The binder, an antibody Fv, covered a surface of a Flavobacterium DUF6966 domain-containing protein built around a glycine-rich loop. On one side of the loop, helices presented a largely hydrophobic patch to VH. On the other, an aspartate and a stretch of nonpolar and aromatic residues faced VL.

Target sequence: MSIKEHCVKIYELLKEAGESGWSNGFRGLIAELEANENISVYRKIISIYGGAGSFNDLVLYKNGAVCSEENNELDRLRNGLYNKIAEKWT

Starting design: VH: QVQLVQSGAEVKKPGSSVKVSCKASGYTLTNATDSWVRQAPGQGLEWMGRIIPFFGIINYAQKFQGRVTITADKSTSTAYMELSSLRSEDTAVYYCARYWYDGGKGKYEVYWGQGTTVTVSS VL: QSVLTQPPSASGTPGQRVTISCSGSSSNKSFKRDNWYQQLPGTAPKLLIYDKNPRSRGVPDRFSGSKSGTSASLAISGLQSEDEADYYCAAYDFPINTEVFGGGIKLTVL

This is the structural model for those sequences.
């Protein structure tokens, strides 16, 4: 699964979960990847994994409860995206 | 090495506003979470809010909602925290903290500014 | 309201192992990034432990973190006089997008 494909699936998951800030950010990343996939976009993506409350720490909720299946899928996608970016870095 | 340099100490009157700046040096760093934490004299750490500039995500602690504004200037690697309607209990040291994931080293880093003393006197 | 509770103080003697605790409420299941900070007098805080147990850059391996349920612990083995400081636990409450600090614990080395 490509970097862009990871971002598209993450965007859809975040949008469905009501994470509008994060989903809007991923929509912008997808547009940049469609225009020109380069090191600058990769640096932007990797940068969101750091910090308290970062993308790597994000937990999805539905009606006030943790969404186990959605969070498992988010874990898989964000780990896959990180690893795909890391391949481009090395 | 990343260094965070904050603006200098300020003395303010009740009802006024203060704007504290926090600038990164060493390299451009507008891609991580920028948090603001204060510490009143003899007291513990109190989180005020954060910004994730690339995503435009901003969150404030409920206590400060309506009085605090956090912004970032990506071109200058500078973050700002403005606190309005100051009162004596806002006397504190104000810190910026920037969270950074060092992908090359696989390590999570937190860089702290030196602190900015704000004194609110009647 | 999300709260992290720490005892106000702890003490130990040089060479001892000291464990510093941090307790959350039963509703703290949404907390992420259980961090530990050291603050020496007159200085900014310094990250010791992030995400429960990994050490930050330059932190000696005598500092270790752990978490069980809603409780987190910082252990300091081989206690040294320079370890005398205030220690804060912290976590991020994702439902309300708020970082929460414990009240801090003053460690005295006797």
């Amino acid at each position: 699964m490509s970097i862009k494909e990871h971002c598209v699936k993450i965007y859809e998951l975040l949008k469905e979960a009501g994470e509008s800030g994060w989903s809007n950010g991923f929509r912008g990343l997808i547009a940049e990847l469609e225009a020109n996939e380069n090191i600058s976009v990769y640096r932007k993506i990797i940068s969101i994994y750091g910090g308290a409350g970062s993308f790597n720490d994000l937990v999805l909720y539905k009606n006030g409860a943790v969404c186990s299946e959605e969070n498992n899928e988010l874990d898989r996608l964000r780990n896959g995206l990180y690893n795909k970016i890391a391949e481009k870095w090395t | 090495q990343v260094q965070l340099v904050q603006s200098g100490a300020e003395v303010k009157k009740p009802g006024s506003s203060v704007k504290v700046s926090c600038k990164a040096s060493g390299y451009t760093l507008t891609n991580a979470t920028d948090s603001w934490v204060r510490q009143a004299p003899g007291q513990g750490l109190e989180w005020m809010g954060r910004i994730i500039p690339f995503f435009g995500i901003i969150n404030y602690a409920q206590k400060f909602q309506g009085r605090v504004t956090i912004t970032a200037d990506k071109s200058t690697s500078t973050a700002y925290m403005e606190l309005s309607s100051l009162r004596s209990e806002d006397t504190a040291v104000y810190y910026c903290a920037r969270y950074w994931y060092d992908g090359g080293k696989g390590k999570y880093e937190v860089y702290w500014g030196q602190g900015t003393t704000v004194t609110v006197s009647s | 309201q999300s709260v992290l509770t720490q005892p106000p103080s702890a003490s130990g003697t040089p060479g001892q192992r000291v464990t510093i605790s941090c307790s959350g409420s039963s509703s703290n299941k949404s907390f992420k990034r259980d961090n530990w900070y050291q603050q020496l007098p007159g200085t900014a805080p310094k990250l010791l432990i992030y995400d429960k147990n990994p050490r930050s850059r330059g932190v000696p391996d005598r500092f270790s973190g752990s978490k069980s349920g809603t409780s987190a612990s910082l252990a300091i083995s081989g206690l040294q006089s320079e370890d005398e400081a205030d220690y804060y636990c912290a976590a991020y409450d994702f439902p309300i997008n708020t970082e929460v600090f414990g009240g801090g614990i003053k460690l005295t080395v006797l």

All structures and binding effects described here were predicted by computation, and none was measured. Numbering is sequential along each chain, with binder residues marked VH or VL and unmarked residues belonging to the target. Each trial was made on, and compared with, the best design so far, called the baseline.

The first trial, VH I52→V, left predicted binding essentially unchanged. Isoleucine at this CDR-H2 position lay against target W22, and the shorter valine still reached it, while VH Y101 picked up a contact with Y49. A smaller branched hydrophobe seemed to serve about as well, and the starting design remained the baseline.

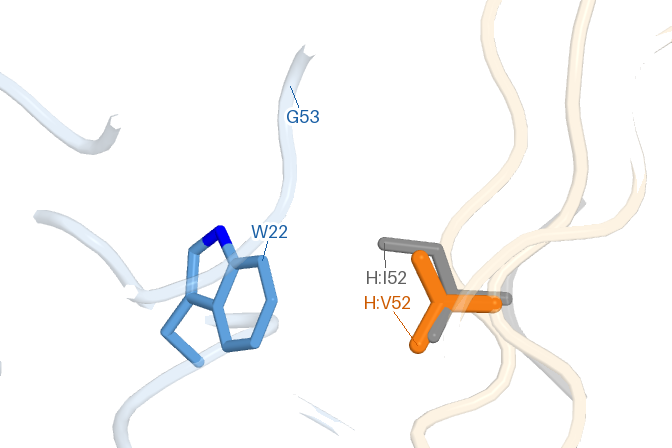
VH I52→V beside target W22 and G53, with the old side chain in gray, the new one in orange and target residues in blue. Each close-up shows one of several predicted models, with close polar atoms joined by dashes; the text counts only contacts that most of the models share.

VL Y92→R was predicted to impair binding severely. The tyrosine, in CDR-L3, had rested on A52 and G53 of the target's central loop. With arginine, the complex could not be modelled reliably, so there were no new contacts to interpret. A flexible, charged chain may have been a poor substitute for a ring lying over such small residues. The mutation was dropped.

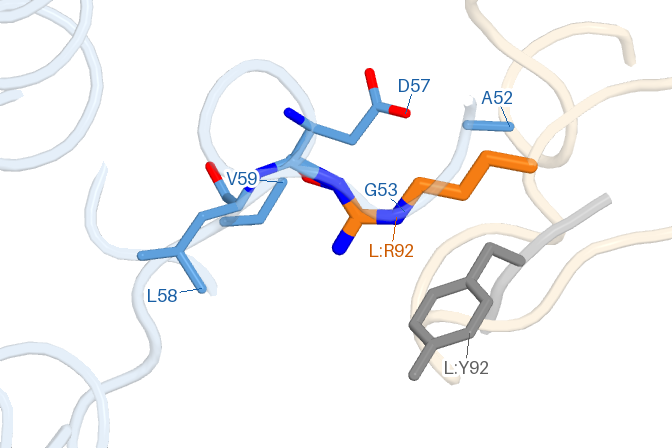
VL Y92→R with target A52, G53, D57, L58 and V59.

With VH N31→L, predicted binding was stronger. The CDR-H1 asparagine had touched target S47 and made a backbone hydrogen bond to it, whereas leucine only grazed that residue. Elsewhere, VH T33 gained a hydrogen bond to the backbone of G50, and VH W100 settled against S47. The benefit may therefore have come from the neighbours fitting better, more than from leucine's own contact. This design became the baseline.

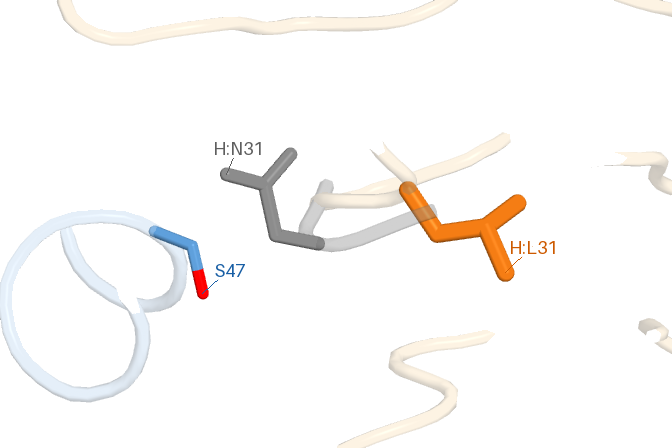
VH N31→L next to target S47.

VH I57→Y underperformed in silico and was set aside. Isoleucine in CDR-H2 had covered target G21 and W22, but tyrosine kept only W22, and the contact between VH W100 and S47 disappeared. The rigid ring probably followed this helical surface less closely than an aliphatic chain did.

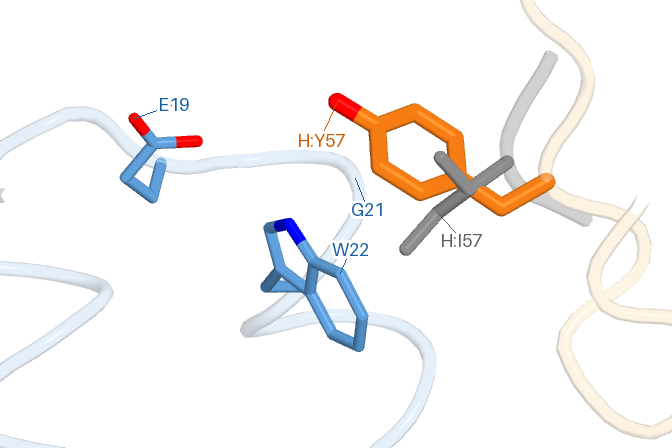
VH I57→Y with target E19, G21 and W22.

For VL Y92→S, the predicted effect was negative. Serine kept the contact with target A52, reached D57, and hydrogen-bonded to both D57 and the G53 backbone. VH R50 also gained contacts with the central loop, but VH T33 lost its bond to G50 and VL F94 left G53. The new polar contacts apparently did not make up for the missing ring and those losses, and tyrosine stayed.

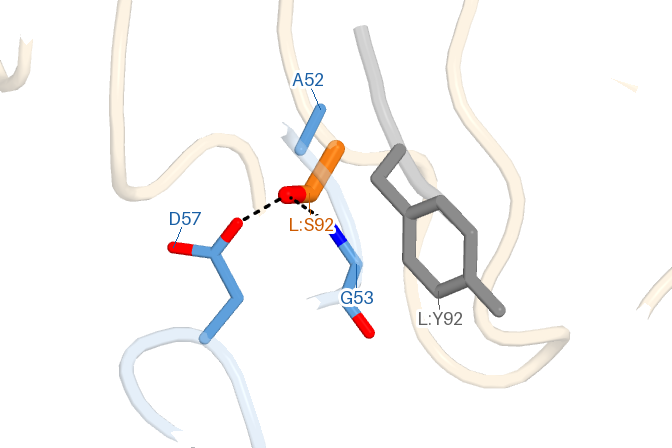
VL Y92→S among target A52, G53 and D57.

VH F55→Y made predicted binding much weaker. This CDR-H2 phenylalanine had nestled among target W22, G25, F26, L29 and I48, and the variant yielded no trustworthy bound arrangement. Since tyrosine adds only a hydroxyl, the likely explanation was that the hydrophobic pocket lacked either room or a partner for it. Phenylalanine was retained.

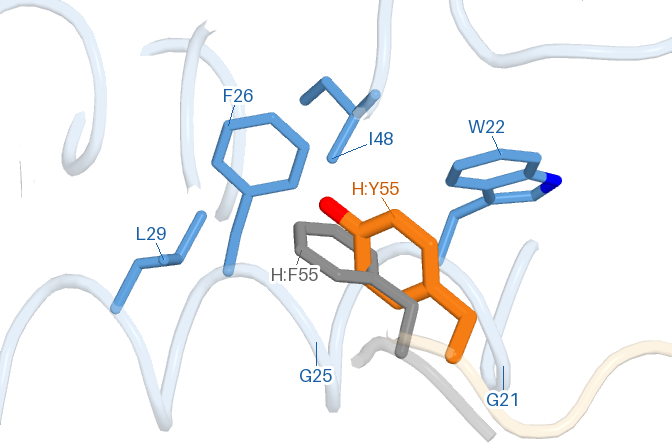
VH F55→Y with target G21, W22, G25, F26, L29 and I48.

Predicted binding was sharply reduced by VH I52→R. Isoleucine had lain against target W22, while the arginine variant could not be placed on the target with confidence. Given that valine had been tolerated, the extra length and charge were plausible causes. The baseline did not change.

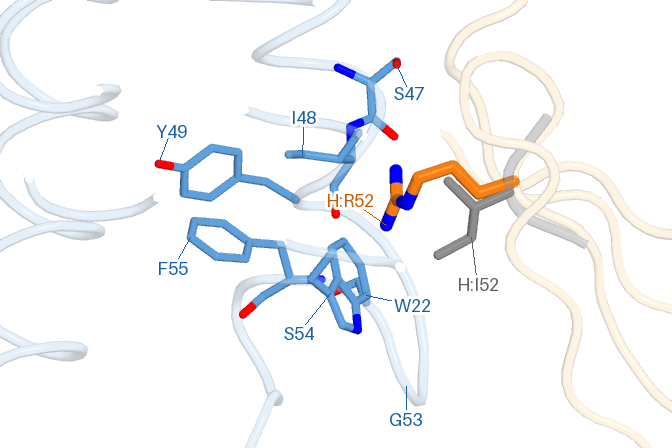
VH I52→R, laid onto the earlier design's pose, with target residues including W22, I48, G53 and S54.

The next trial paired VH F54→L with VL F94→Y and outperformed the baseline in silico by a wide margin. In CDR-H2, leucine kept the phenylalanine's contact with target K44 and added I48. In CDR-L3, the ring moved from G53, D57 and L58 to V59 and Y61. Meanwhile VH R50 came against G53 and hydrogen-bonded to the A52 backbone, and VL Y92 reached D57. Both chains appeared to sit better, although the contributions of the two mutations could not be separated. Both were carried forward.

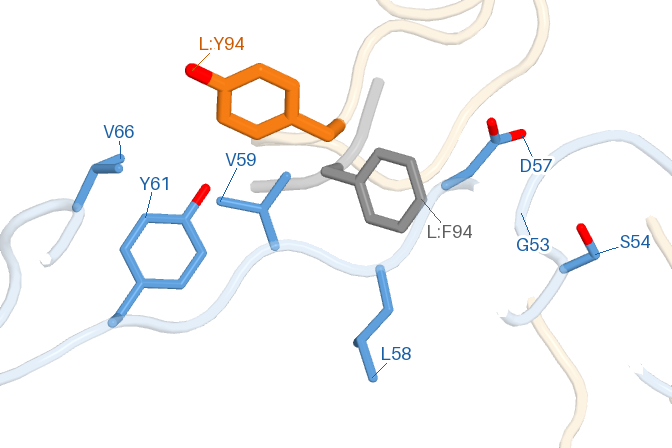
VL F94→Y with target residues including G53, D57, L58, V59 and Y61.

VH Y108→W was predicted to improve binding. The CDR-H3 tyrosine had touched target G50 and hydrogen-bonded to the G51 backbone. Tryptophan gave up that bond but spread across I46, Y49, G50 and Y82, forming a hydrogen bond with Y82. VH Y101 also met W89, though VH L54 lost I48. The larger ring seemed to help by bridging the loop and the adjoining helices, and it joined the baseline.

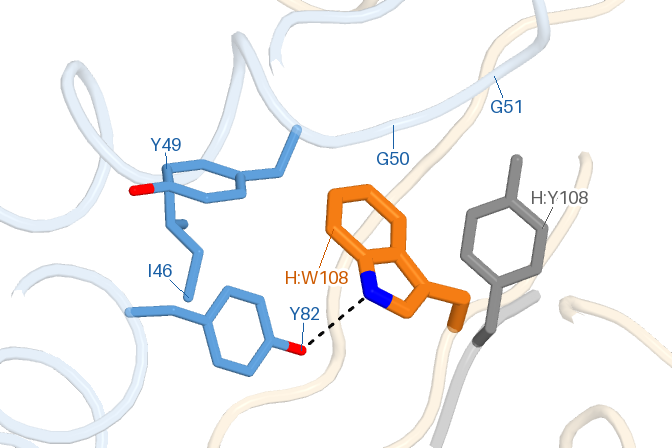
VH Y108→W with target I46, Y49, G50, G51 and Y82.

Together, VL Y92→W and VL Y94→L gave weaker predicted binding. Tryptophan held on to target A52 and G53 but not D57, and leucine held V59 but not Y61. VL R33 gained A52, while VH T33 and VH R50 lost hydrogen bonds to the central loop. Either mutation could have loosened the fit, and neither was kept.

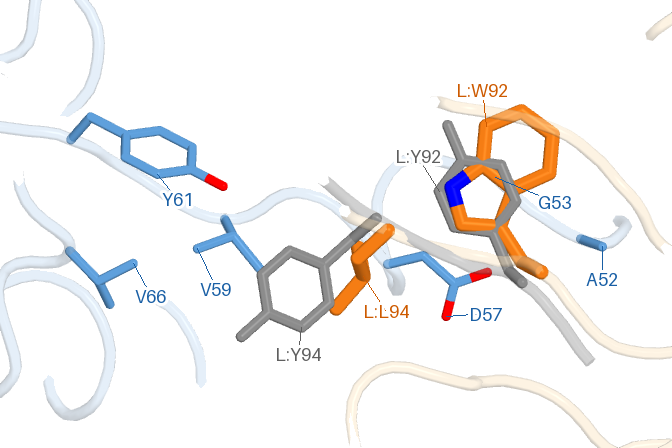
VL Y92→W and VL Y94→L with target A52, G53, D57, V59, Y61 and V66.

Combining VH F55→I with VL R33→P had a strongly negative predicted effect. Isoleucine still touched target W22, G25 and I48 but fell short of F26 and L29. In CDR-L1, proline made no lasting contact where arginine had formed a salt bridge with D57. Neighbouring VL K32 left D57 and V59, and also moved away from the like-charged R78. New contacts, including hydrogen bonds from VL N28 and VL S30 to Y61, did not compensate. An underfilled pocket and a lost charge pair were both plausible causes, and the two mutations were discarded.

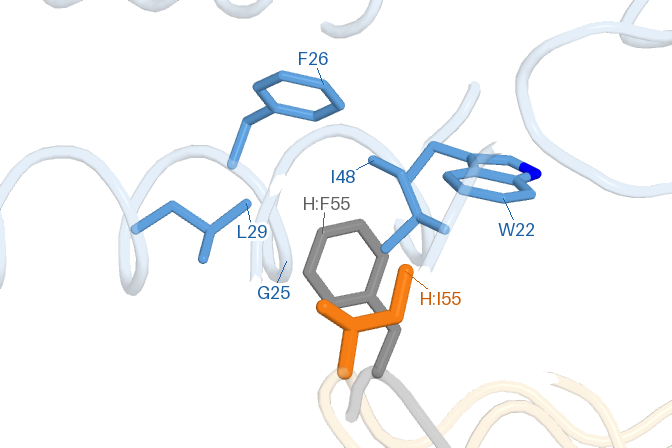
VH F55→I with target W22, G25, F26, L29 and I48.

After VL N97→R, predicted binding was about the same. Neither side chain at this CDR-L3 position engaged the target consistently, which probably explained why the added charge mattered so little. The baseline kept asparagine.

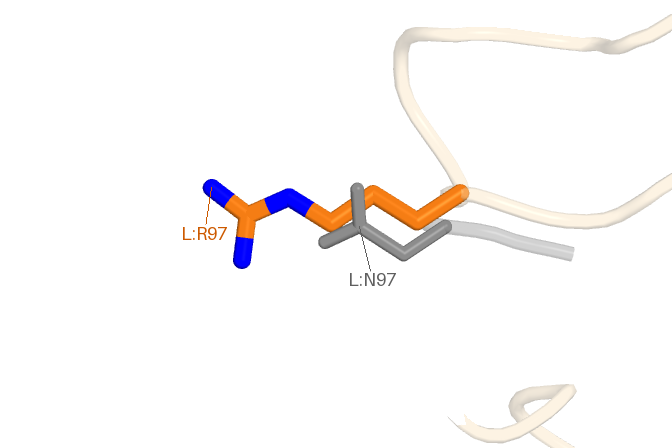
VL N97→R, with no target residue near enough to be drawn.

The predicted effect of VH I57→M was neutral. Methionine covered target G21 and W22 as isoleucine had, unlike the earlier tyrosine. VH R50 lost some of its hold on the central loop and VH F55 lost F26, without an evident net cost. Either aliphatic chain appeared acceptable, and isoleucine remained.

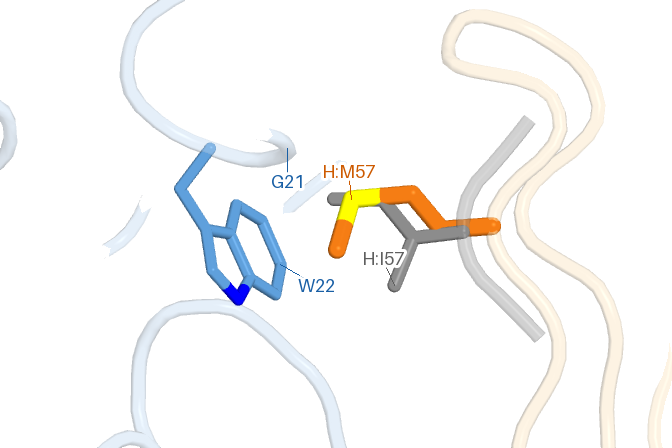
VH I57→M beside target G21 and W22.

VL P95→R performed on a par with the baseline in silico and was not adopted. Proline and arginine alike only brushed target Y61 from CDR-L3, suggesting a peripheral position. VL R33 gained N56, VL K32 lost V59, and VH R50 lost its bond to A52, with little overall consequence.

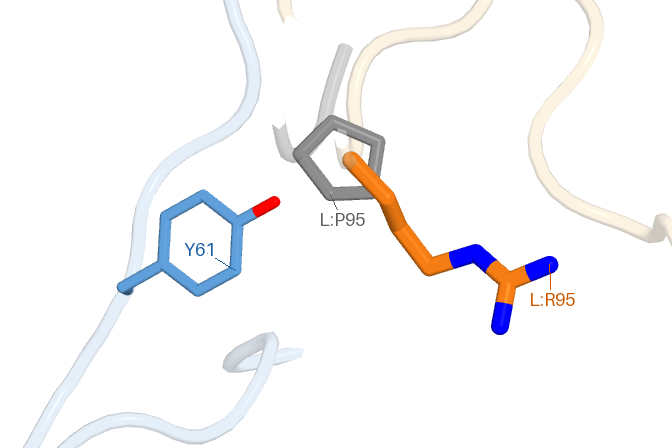
VL P95→R near target Y61.

VL Y92→I reduced predicted binding. Isoleucine preserved the tyrosine's contacts with target A52 and D57 but missed G53. VL K32 also came away from D57 and V59, and VH I57 from G21. A branched chain presumably could not lie across the glycine as a flat ring could, so hydrophobicity alone seemed insufficient. The baseline stood.

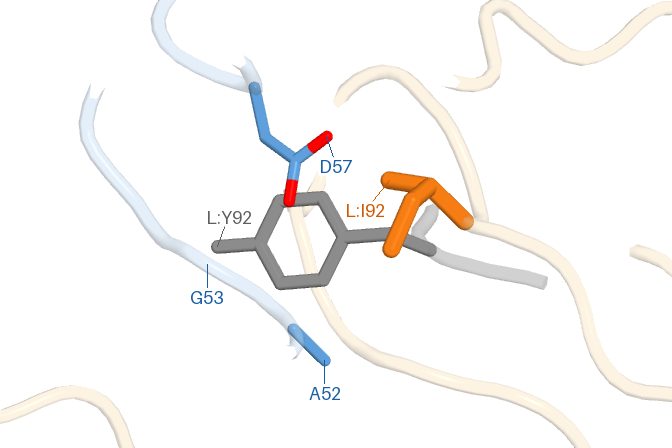
VL Y92→I with target A52, G53 and D57.

With VL Y92→D, predicted binding was far weaker. Aspartate likewise touched target A52 and D57 without covering G53, and it placed a negative charge beside that of D57. The salt bridge from VL R33 to D57 was lost, although VL K32 and VL R33 found new hydrogen bonds to the target backbone. Repulsion probably compounded the loss of the ring, and the mutation was rejected.

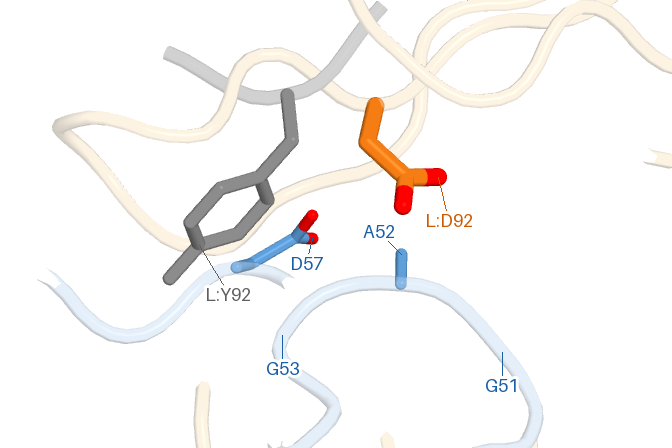
VL Y92→D with target G51, A52, G53 and D57.

The best design overall carried VH N31→L, VH F54→L, VH Y108→W and VL F94→Y. Its predicted binding was much stronger than that of the starting design, and its interface was modelled with confidence.

Final design: VH: QVQLVQSGAEVKKPGSSVKVSCKASGYTLTLATDSWVRQAPGQGLEWMGRIIPLFGIINYAQKFQGRVTITADKSTSTAYMELSSLRSEDTAVYYCARYWYDGGKGKWEVYWGQGTTVTVSS VL: QSVLTQPPSASGTPGQRVTISCSGSSSNKSFKRDNWYQQLPGTAPKLLIYDKNPRSRGVPDRFSGSKSGTSASLAISGLQSEDEADYYCAAYDYPINTEVFGGGIKLTVL

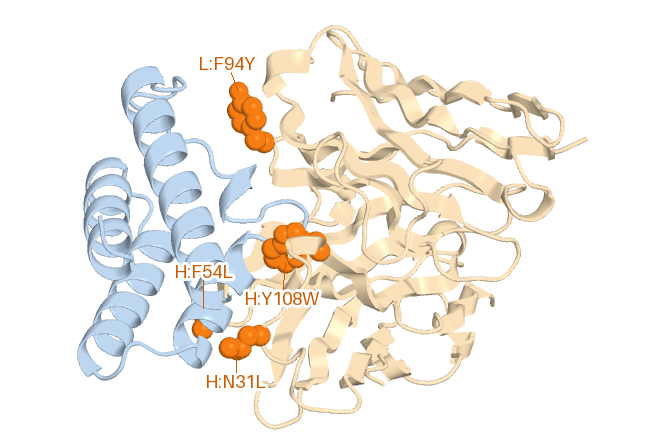
The whole final complex, with the target in pale blue, the binder in pale orange and the side chains that differ from the start as orange spheres.

On the target's helical patch, the predictions favored nonpolar side chains: phenylalanine at VH 55 in the pocket lined by W22, F26, L29 and I48, isoleucine or valine at VH 52, and isoleucine or methionine at VH 57. Around the glycine-rich loop they favored flat rings, with tryptophan at VH 108 extending toward I46 and Y82, and tyrosine at VL 92 covering A52, G53 and D57. VH T33 and VH R50 supplied hydrogen bonds to that loop's backbone, and VL R33 paired with D57. Leucine was preferred to asparagine at VH 31, while leucine at VH 54 and tyrosine at VL 94, the latter against V59 and Y61, were supported only as a pair.

The predictions argued against a hydroxyl at VH 55, arginine at VH 52, tyrosine at VH 57, and every tested replacement of VL Y92, especially the charged ones, though tryptophan there was tried only alongside another mutation. Shrinking VH F55 while replacing VL R33 with proline was also strongly disfavored, and arginine at the peripheral VL 95 or VL 97 offered no predicted gain.